Biochemist: The target is a YlxR domain-containing protein from the Terrabacteria group, and the binder is a nanobody.

Target sequence: MKQKKIPLRKCIASQEMFPKKSLIRIVRTPDNEVLIDPTSKKSGRGAYLCAKEDYIDLAQKRKAIERALKVQVDPVLYDQLREYAKTVIHDE

Starting nanobody: QLQLVESGGGLVQAGGSMRLSCAASGTIDYFLMGWHRQAPGKQRELVAKIIADITRYDDSVKGRFTISRDNTKNTVYLQMNSLKVEDTAVYYCAAQDVNRLTYDYWGQGTQVTVSS

Modelled complex:
Amino acid sequence: MKQKKIPLRKCIASQEMFPKKSLIRIVRTPDNEVLIDPTSKKSGRGAYLCAKEDYIDLAQKRKAIERALKVQVDPVLYDQLREYAKTVIHDE
Amino acid sequence: QLQLVESGGGLVQAGGSMRLSCAASGTIDYFLMGWHRQAPGKQRELVAKIIADITRYDDSVKGRFTISRDNTKNTVYLQMNSLKVEDTAVYYCAAQDVNRLTYDYWGQGTQVTVSS
Repeated sequence: MKQKKIPLRKCIASQEMFPKKSLIRIVRTPDNEVLIDPTSKKSGRGAYLCAKEDYIDLAQKRKAIERALKVQVDPVLYDQLREYAKTVIHDE
Repeated sequence: QLQLVESGGGLVQAGGSMRLSCAASGTIDYFLMGWHRQAPGKQRELVAKIIADITRYDDSVKGRFTISRDNTKNTVYLQMNSLKVEDTAVYYCAAQDVNRLTYDYWGQGTQVTVSS
């Protein structure tokens, strides 16, 4: 089995490096919206977060998205991230 | 609002193949797209879902069904191989905006009938 080079990104909650495919990109758009970006193509400043509930909880506790994107974040975003991680990246 | 139109259903013999299409009225880049099915007398169940290049399948269809998308046509496909009589159902295309979890969009459905 031949492995291609897989890009790594730092998780903003743990500061550990993960394959980009295991991370959720959160973007602050030029219009200052904070969105989940499944495509990795949305314009704006991005931050990456491991797609697991434990890491999302840690990010919320530490305000990791707020610090990384220099923006206030509605708590509902963390709920959206939990649902996204469950339904898209992990088996329910 | 986003509109979804399924096509490709019909009658097929067991062991056969069929491809369903779901055309969306706009970009689906930020939508979790899925195929669901409802057999007579049963609850609607997830068959497969896709967002970006991530796919997931119900165990009953793994290895037989493939979900895919065409970015240039805003279209999602379900390739169904090795069809069984128990795959008989109305198949629905669905979309959920990952940034607005309170909205679901559904097509009208297309009938798939697998004869023995």

Where is the site?

Structural biologist: It spans the target's strand residues Leu35 and Ile36, the loop around Pro38, and a helical stretch including Gln80, Tyr84 and Val88. All structures and effects here are computed, with no experimental confirmation. Numbering runs sequentially along each chain, without an antibody scheme. Each variant is built on and compared with the baseline, the best design so far.

Biochemist: The binder's Tyr30 rests against target Thr39 and Lys42. Its Asn99 touches target Leu35 and Ile36, hydrogen-bonds to the Ile36 backbone, and bonds through its own backbone to target Gln80. Rate Y30H with N99L as positive, negative, or null for predicted affinity.

Structural biologist: Strongly negative, most likely. No reliable pose emerges. Leucine's side chain cannot hydrogen-bond to the target strand, which may matter, though Y30H could contribute.

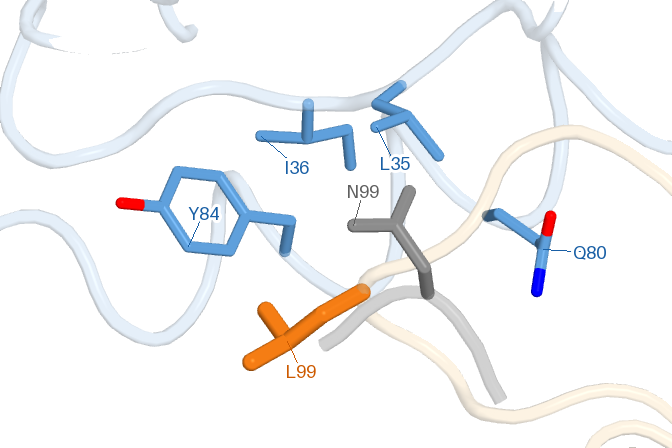
N99L near target Leu35, Ile36 and Gln80, with the old side chain gray, the new one orange and target residues blue. These views use one predicted model apiece and draw its polar contacts as dashes; some don't hold up in repeat predictions, and the text doesn't count them.

Biochemist: In CDR2, Ile51 contacts target Pro38 and Val88, and Ile54 also meets Val88. Does I51M with I54V strengthen the binder's hold?

Structural biologist: No, predicted binding gets much weaker. The new contacts are uncertain, but flexible methionine and shorter valine may fit this nonpolar patch less snugly.

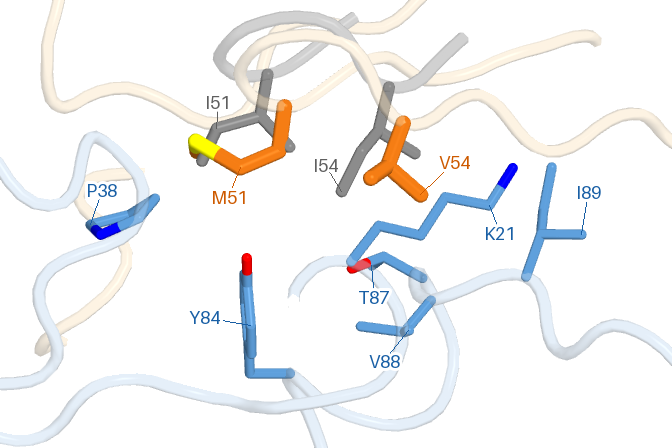
I51M and I54V near target Pro38, Tyr84 and Val88.

Biochemist: Binder Asp29 grazes target Thr39, while Asn99 bonds to the target strand. Assume D29L and N99W are introduced. Is binding predicted to drop?

Structural biologist: Yes, steeply, and the binder cannot be placed with confidence. Tryptophan is probably too bulky to reproduce asparagine's bonding geometry, although its effect isn't isolated.

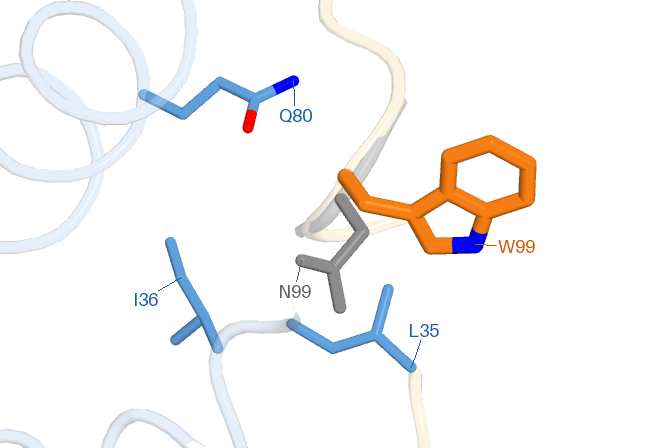
N99W laid onto the baseline pose, beside target Leu35, Ile36 and Gln80.

Biochemist: Binder Leu32 touches target Val88, and Val98 in CDR3 nestles against target Ile36, Pro38 and Tyr84. How do you rate L32V with V98I?

Structural biologist: Strongly negative, by prediction. Without a dependable pose, I can only suggest that valine falls short of target Val88, or that isoleucine crowds its neighbors.

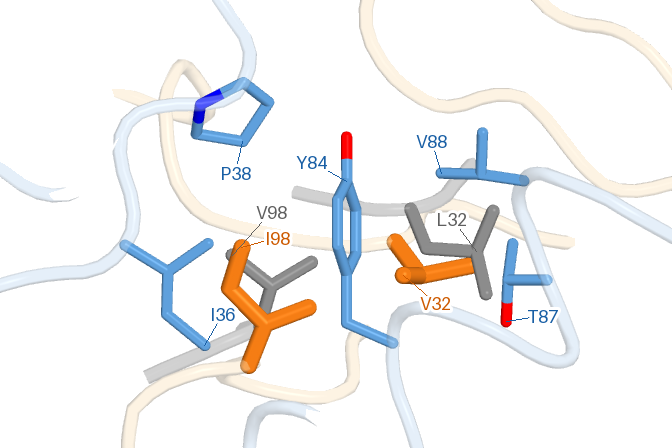
V98I and L32V with target Ile36, Pro38, Tyr84 and Val88.

Biochemist: Binder Arg56 lies against target Asp91, and binder Leu101 against target Gln80 and Glu83. Does R56E with L101I tighten binding?

Structural biologist: No, it is expected to get far weaker, and the contacts are unresolved. Glutamate could repel target Asp91, while isoleucine's earlier branching could disturb packing on the helix.

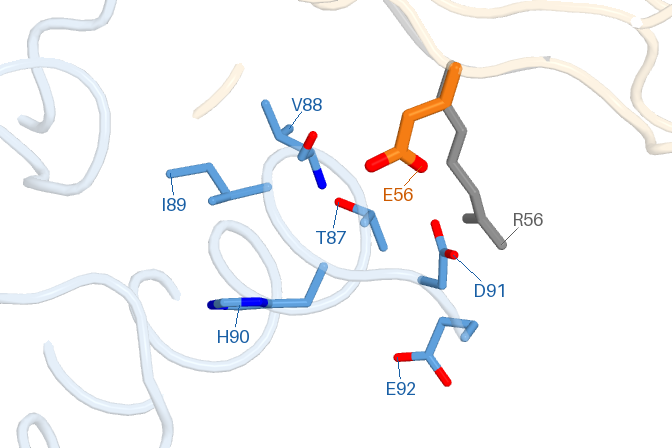
R56E laid onto the baseline pose, near target Val88, Asp91 and Glu92.

Biochemist: Binder Ile51 and Val98 both lean on target Pro38. Assume I51L and V98I go in. Is binding predicted to drop?

Structural biologist: Yes, though less sharply than with the preceding variants. The placement is uncertain. Both edits preserve hydrophobic character, so shape seems to matter around that proline.

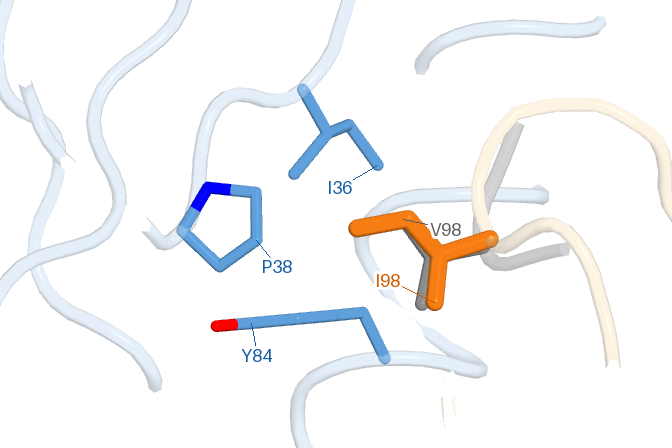
V98I beside target Ile36, Pro38 and Tyr84.

Biochemist: Binder Tyr30 lies along target Thr39 and Lys42, and binder Ala52 just brushes target Pro38. Rate Y30P with A52S for predicted affinity.

Structural biologist: Very negative, most likely, with no trustworthy pose. Proline removes the aromatic surface and may bend CDR1, while serine brings a hydroxyl toward a nonpolar ring.

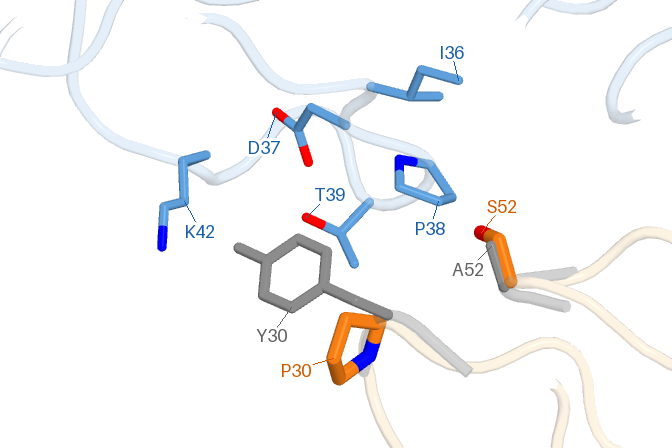
Y30P and A52S laid onto the baseline pose, near target Pro38, Thr39 and Lys42.

Biochemist: Binder Ala52 borders target Pro38, and binder Val98 sits in the hydrophobic patch there. Does A52D with V98F strengthen the hold?

Structural biologist: No, modelled binding weakens greatly, and the arrangement is unclear. Phenylalanine may be too large, and aspartate may be costly to shield from water.

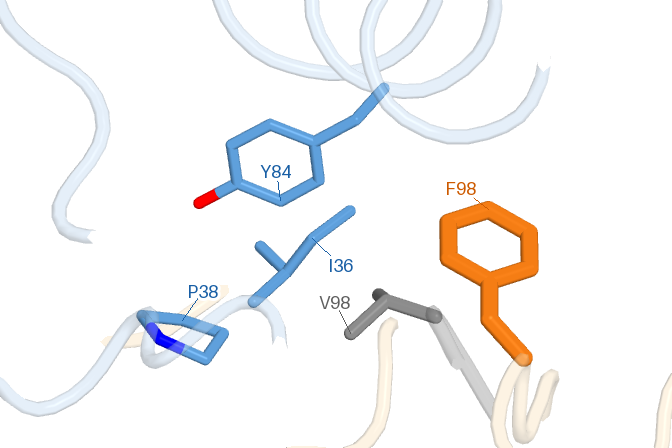
V98F laid onto the baseline pose, with target Ile36, Pro38 and Tyr84.

Biochemist: The baseline is still the starting design, whose Arg56 touches target Asp91 and whose Gln96 has no lasting contact. Assume R56K and Q96R. Is binding predicted to drop?

Structural biologist: No, it's predicted to rise, and both edits enter the baseline. Lys56 forms a salt bridge with target Asp91, Arg96 forms one with target Glu83, and binder Leu101 now reaches target Asp79. Positive charge plausibly complements these acidic residues, though neither edit can take sole credit.

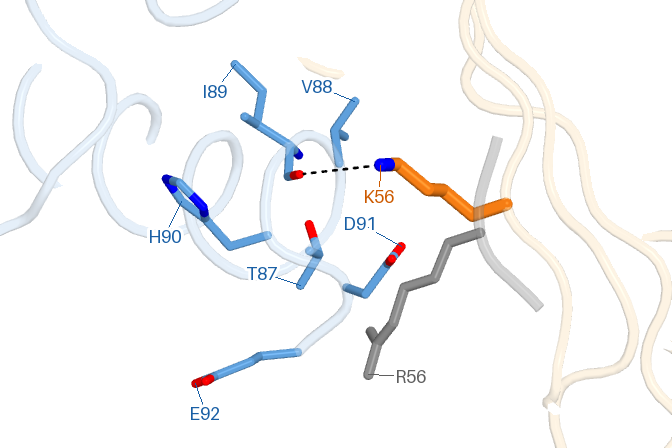
R56K near target Val88, Ile89 and Asp91.

Biochemist: Binder Tyr30 still meets target Thr39 and Lys42, while Thr102 in CDR3 makes no consistent contact. Rate Y30F with T102G.

Structural biologist: Positive, the prediction says, so both are carried forward. Phe30 keeps those contacts and adds target Pro38; Gly102 still has no steady partner. Losing the hydroxyl may let the ring settle against the proline, or glycine may relax CDR3.

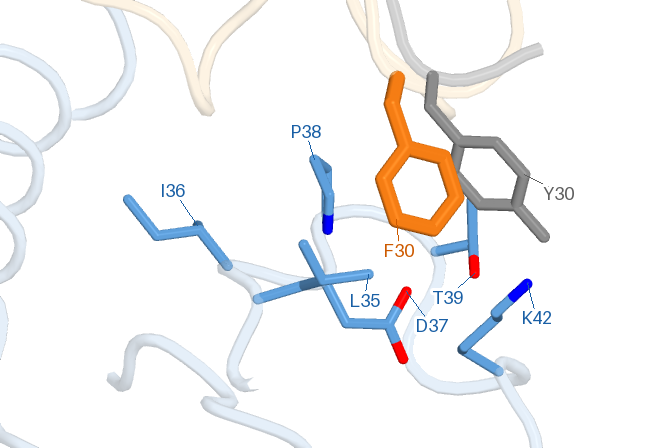
Y30F beside target Pro38, Thr39 and Lys42.

Biochemist: Binder Val98 packs against target Ile36, Pro38 and Tyr84, next to Asn99 and its bond to the target strand. Does V98I with N99Y improve the grip?

Structural biologist: No, computed binding is much weaker, with no convincing pose. Tyrosine's hydroxyl probably sits too far out to replace the short amide, and isoleucine may add crowding.

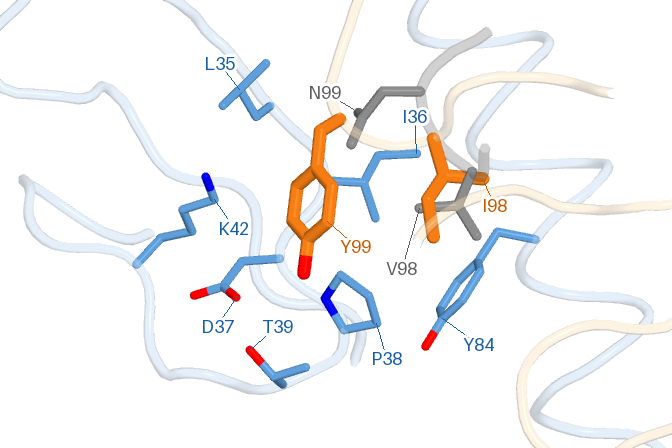
N99Y and V98I with target Leu35, Ile36, Pro38 and Tyr84.

Biochemist: Assume I51L and V98I again, on this newer baseline, where both old residues still touch target Pro38. Is a drop predicted?

Structural biologist: Yes, binding is predicted to drop. Leu51 keeps target Pro38 and Val88 and adds Tyr84, while Ile98 keeps all of valine's partners. The contacts don't explain the loss.

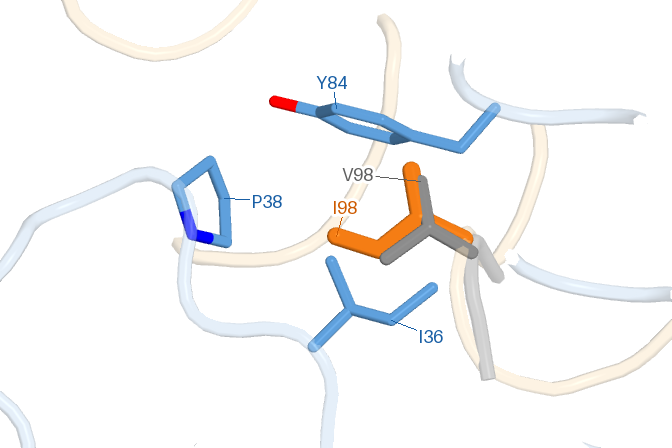
V98I among target Ile36, Pro38 and Tyr84.

Biochemist: Binder Lys56 now only skims target Val88, Ile89 and Asp91, while Asn99 retains its bonds to target Ile36 and Gln80. Rate K56H with N99S.

Structural biologist: Strongly negative for predicted affinity, and the new contacts can't be trusted. Serine is polar but may be too short to reach the strand; histidine also gives up most of the positive charge.

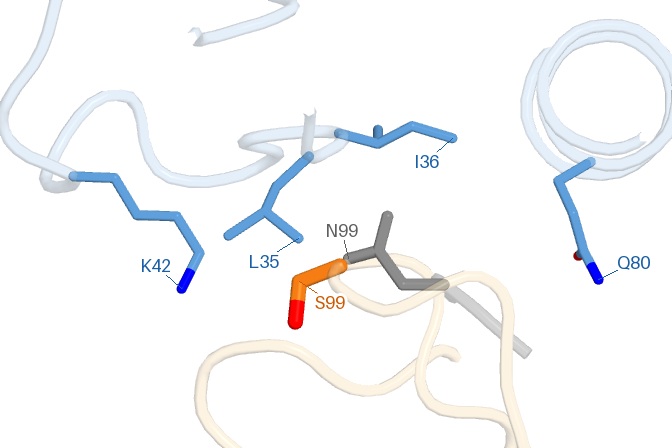
N99S near target Leu35, Ile36 and Gln80.

Biochemist: Binder Leu32 covers target Val88, and binder Val98 meets target Ile36, Pro38 and Tyr84. Does L32T with V98L strengthen binding?

Structural biologist: No, it is predicted to weaken sharply, leaving the pose in doubt. Threonine is shorter and more polar than leucine, and leucine at 98 may overfill a space that suits valine.

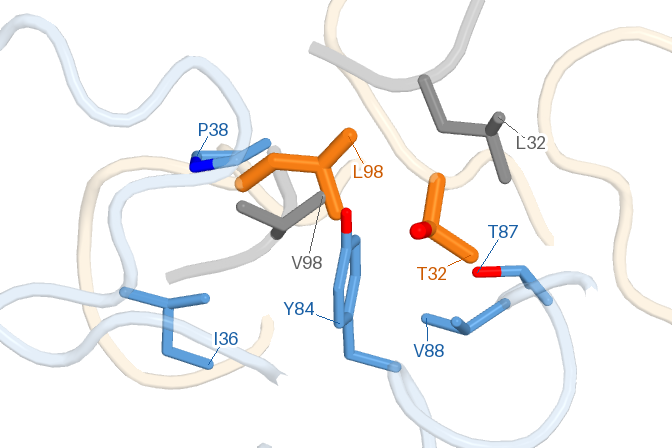
V98L and L32T with target Ile36, Pro38, Tyr84 and Val88.

Biochemist: Assume L32I and N99F, changing the leucine on target Val88 and the asparagine bonded to target Ile36. Is binding predicted to fall?

Structural biologist: Yes, a long way, with no well-defined placement. Phenylalanine cannot supply the amide's hydrogen bond, and losing that bond would fit every replacement of Asn99 so far. Altered branching at 32 may also hurt.

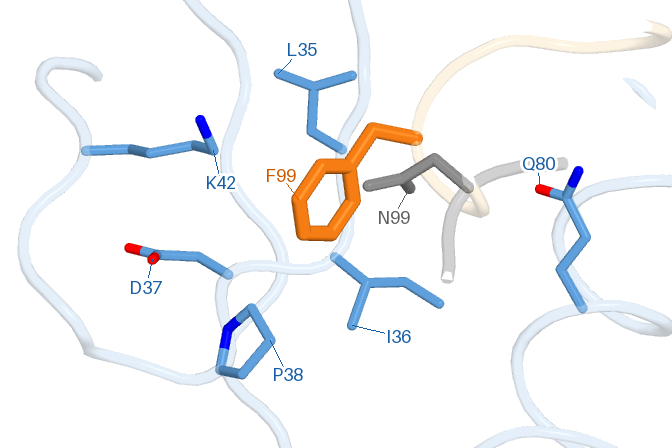
N99F beside target Leu35, Ile36 and Gln80.

Biochemist: Neither Tyr103 nor Asp104 in CDR3 steadily touches the target. Rate Y103K with D104E for predicted affinity.

Structural biologist: Positive, most likely, and both join the baseline. Neither new residue gains a stable contact, but binder Arg96 trades its salt bridge with target Glu83 for a hydrogen bond to target Thr87. The effect may be indirect, through the shape of CDR3.

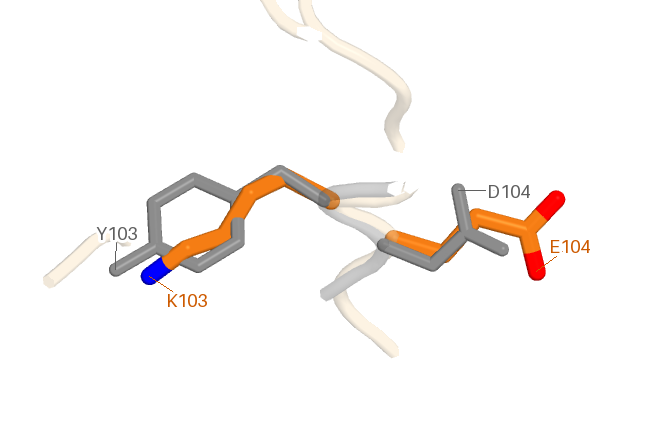
Y103K and D104E, with no target residue close enough to be drawn.

Biochemist: Binder Phe30 rests on target Pro38, Thr39 and Lys42, and binder Arg96 bonds to target Thr87. Does F30W with R96Y strengthen the hold?

Structural biologist: No, predicted binding gets far weaker. Trp30 keeps target Pro38 and Lys42 but loses Thr39, while Tyr96 loses the Thr87 bond and merely grazes target Glu83. Either loss could be responsible.

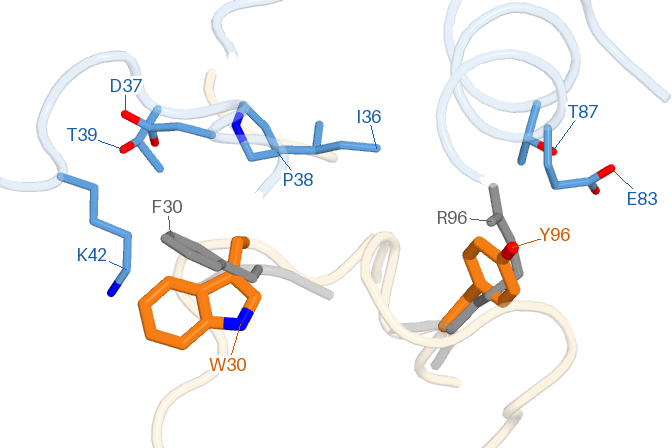
F30W and R96Y with target Pro38, Thr39, Lys42, Glu83 and Thr87.

Biochemist: Which design is best overall?

Structural biologist: The one carrying Y30F, R56K, Q96R, T102G, Y103K and D104E. It is predicted to bind far better than the start, with a confidently modelled interface.

Final nanobody: QLQLVESGGGLVQAGGSMRLSCAASGTIDFFLMGWHRQAPGKQRELVAKIIADITKYDDSVKGRFTISRDNTKNTVYLQMNSLKVEDTAVYYCAARDVNRLGKEYWGQGTQVTVSS

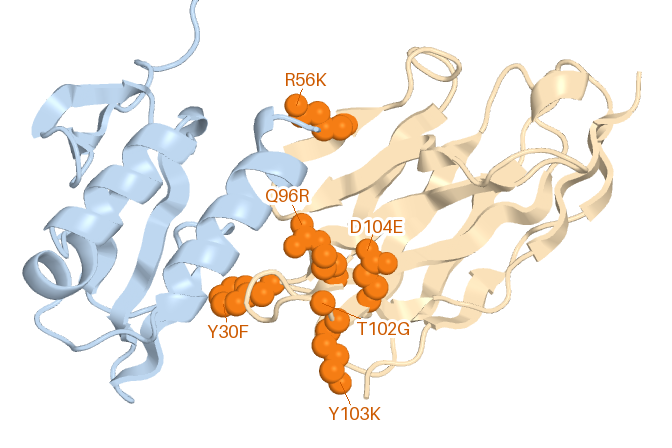
The final complex, with the target pale blue, the binder pale orange and side chains that differ from the start as orange spheres.

Biochemist: What does this target want from a binder?

Structural biologist: The predictions favor closely fitted nonpolar side chains around target Pro38, supplied by the binder's Phe30, Ile51, Ala52 and Val98. They also favor binder Leu32 on target Val88, and binder Leu101 along target Asp79, Gln80 and Glu83.

For polar contacts, they favor binder Asn99 bonded to the target's Ile36 backbone, and long basic side chains facing the helix and its end. Binder Arg96 bonds to target Thr87, while the unedited Lys49 bonds to that threonine's backbone and pairs with target Asp91. CDR3 positions 102 to 104 may help without steady contact.

Because the edits come in pairs, single-position preferences remain inferences. Still, the predictions argue against replacing the binder's Asn99, enlarging Val98, reshaping Leu32 or Ile51, or putting an acid at 56, even where a swap looks conservative.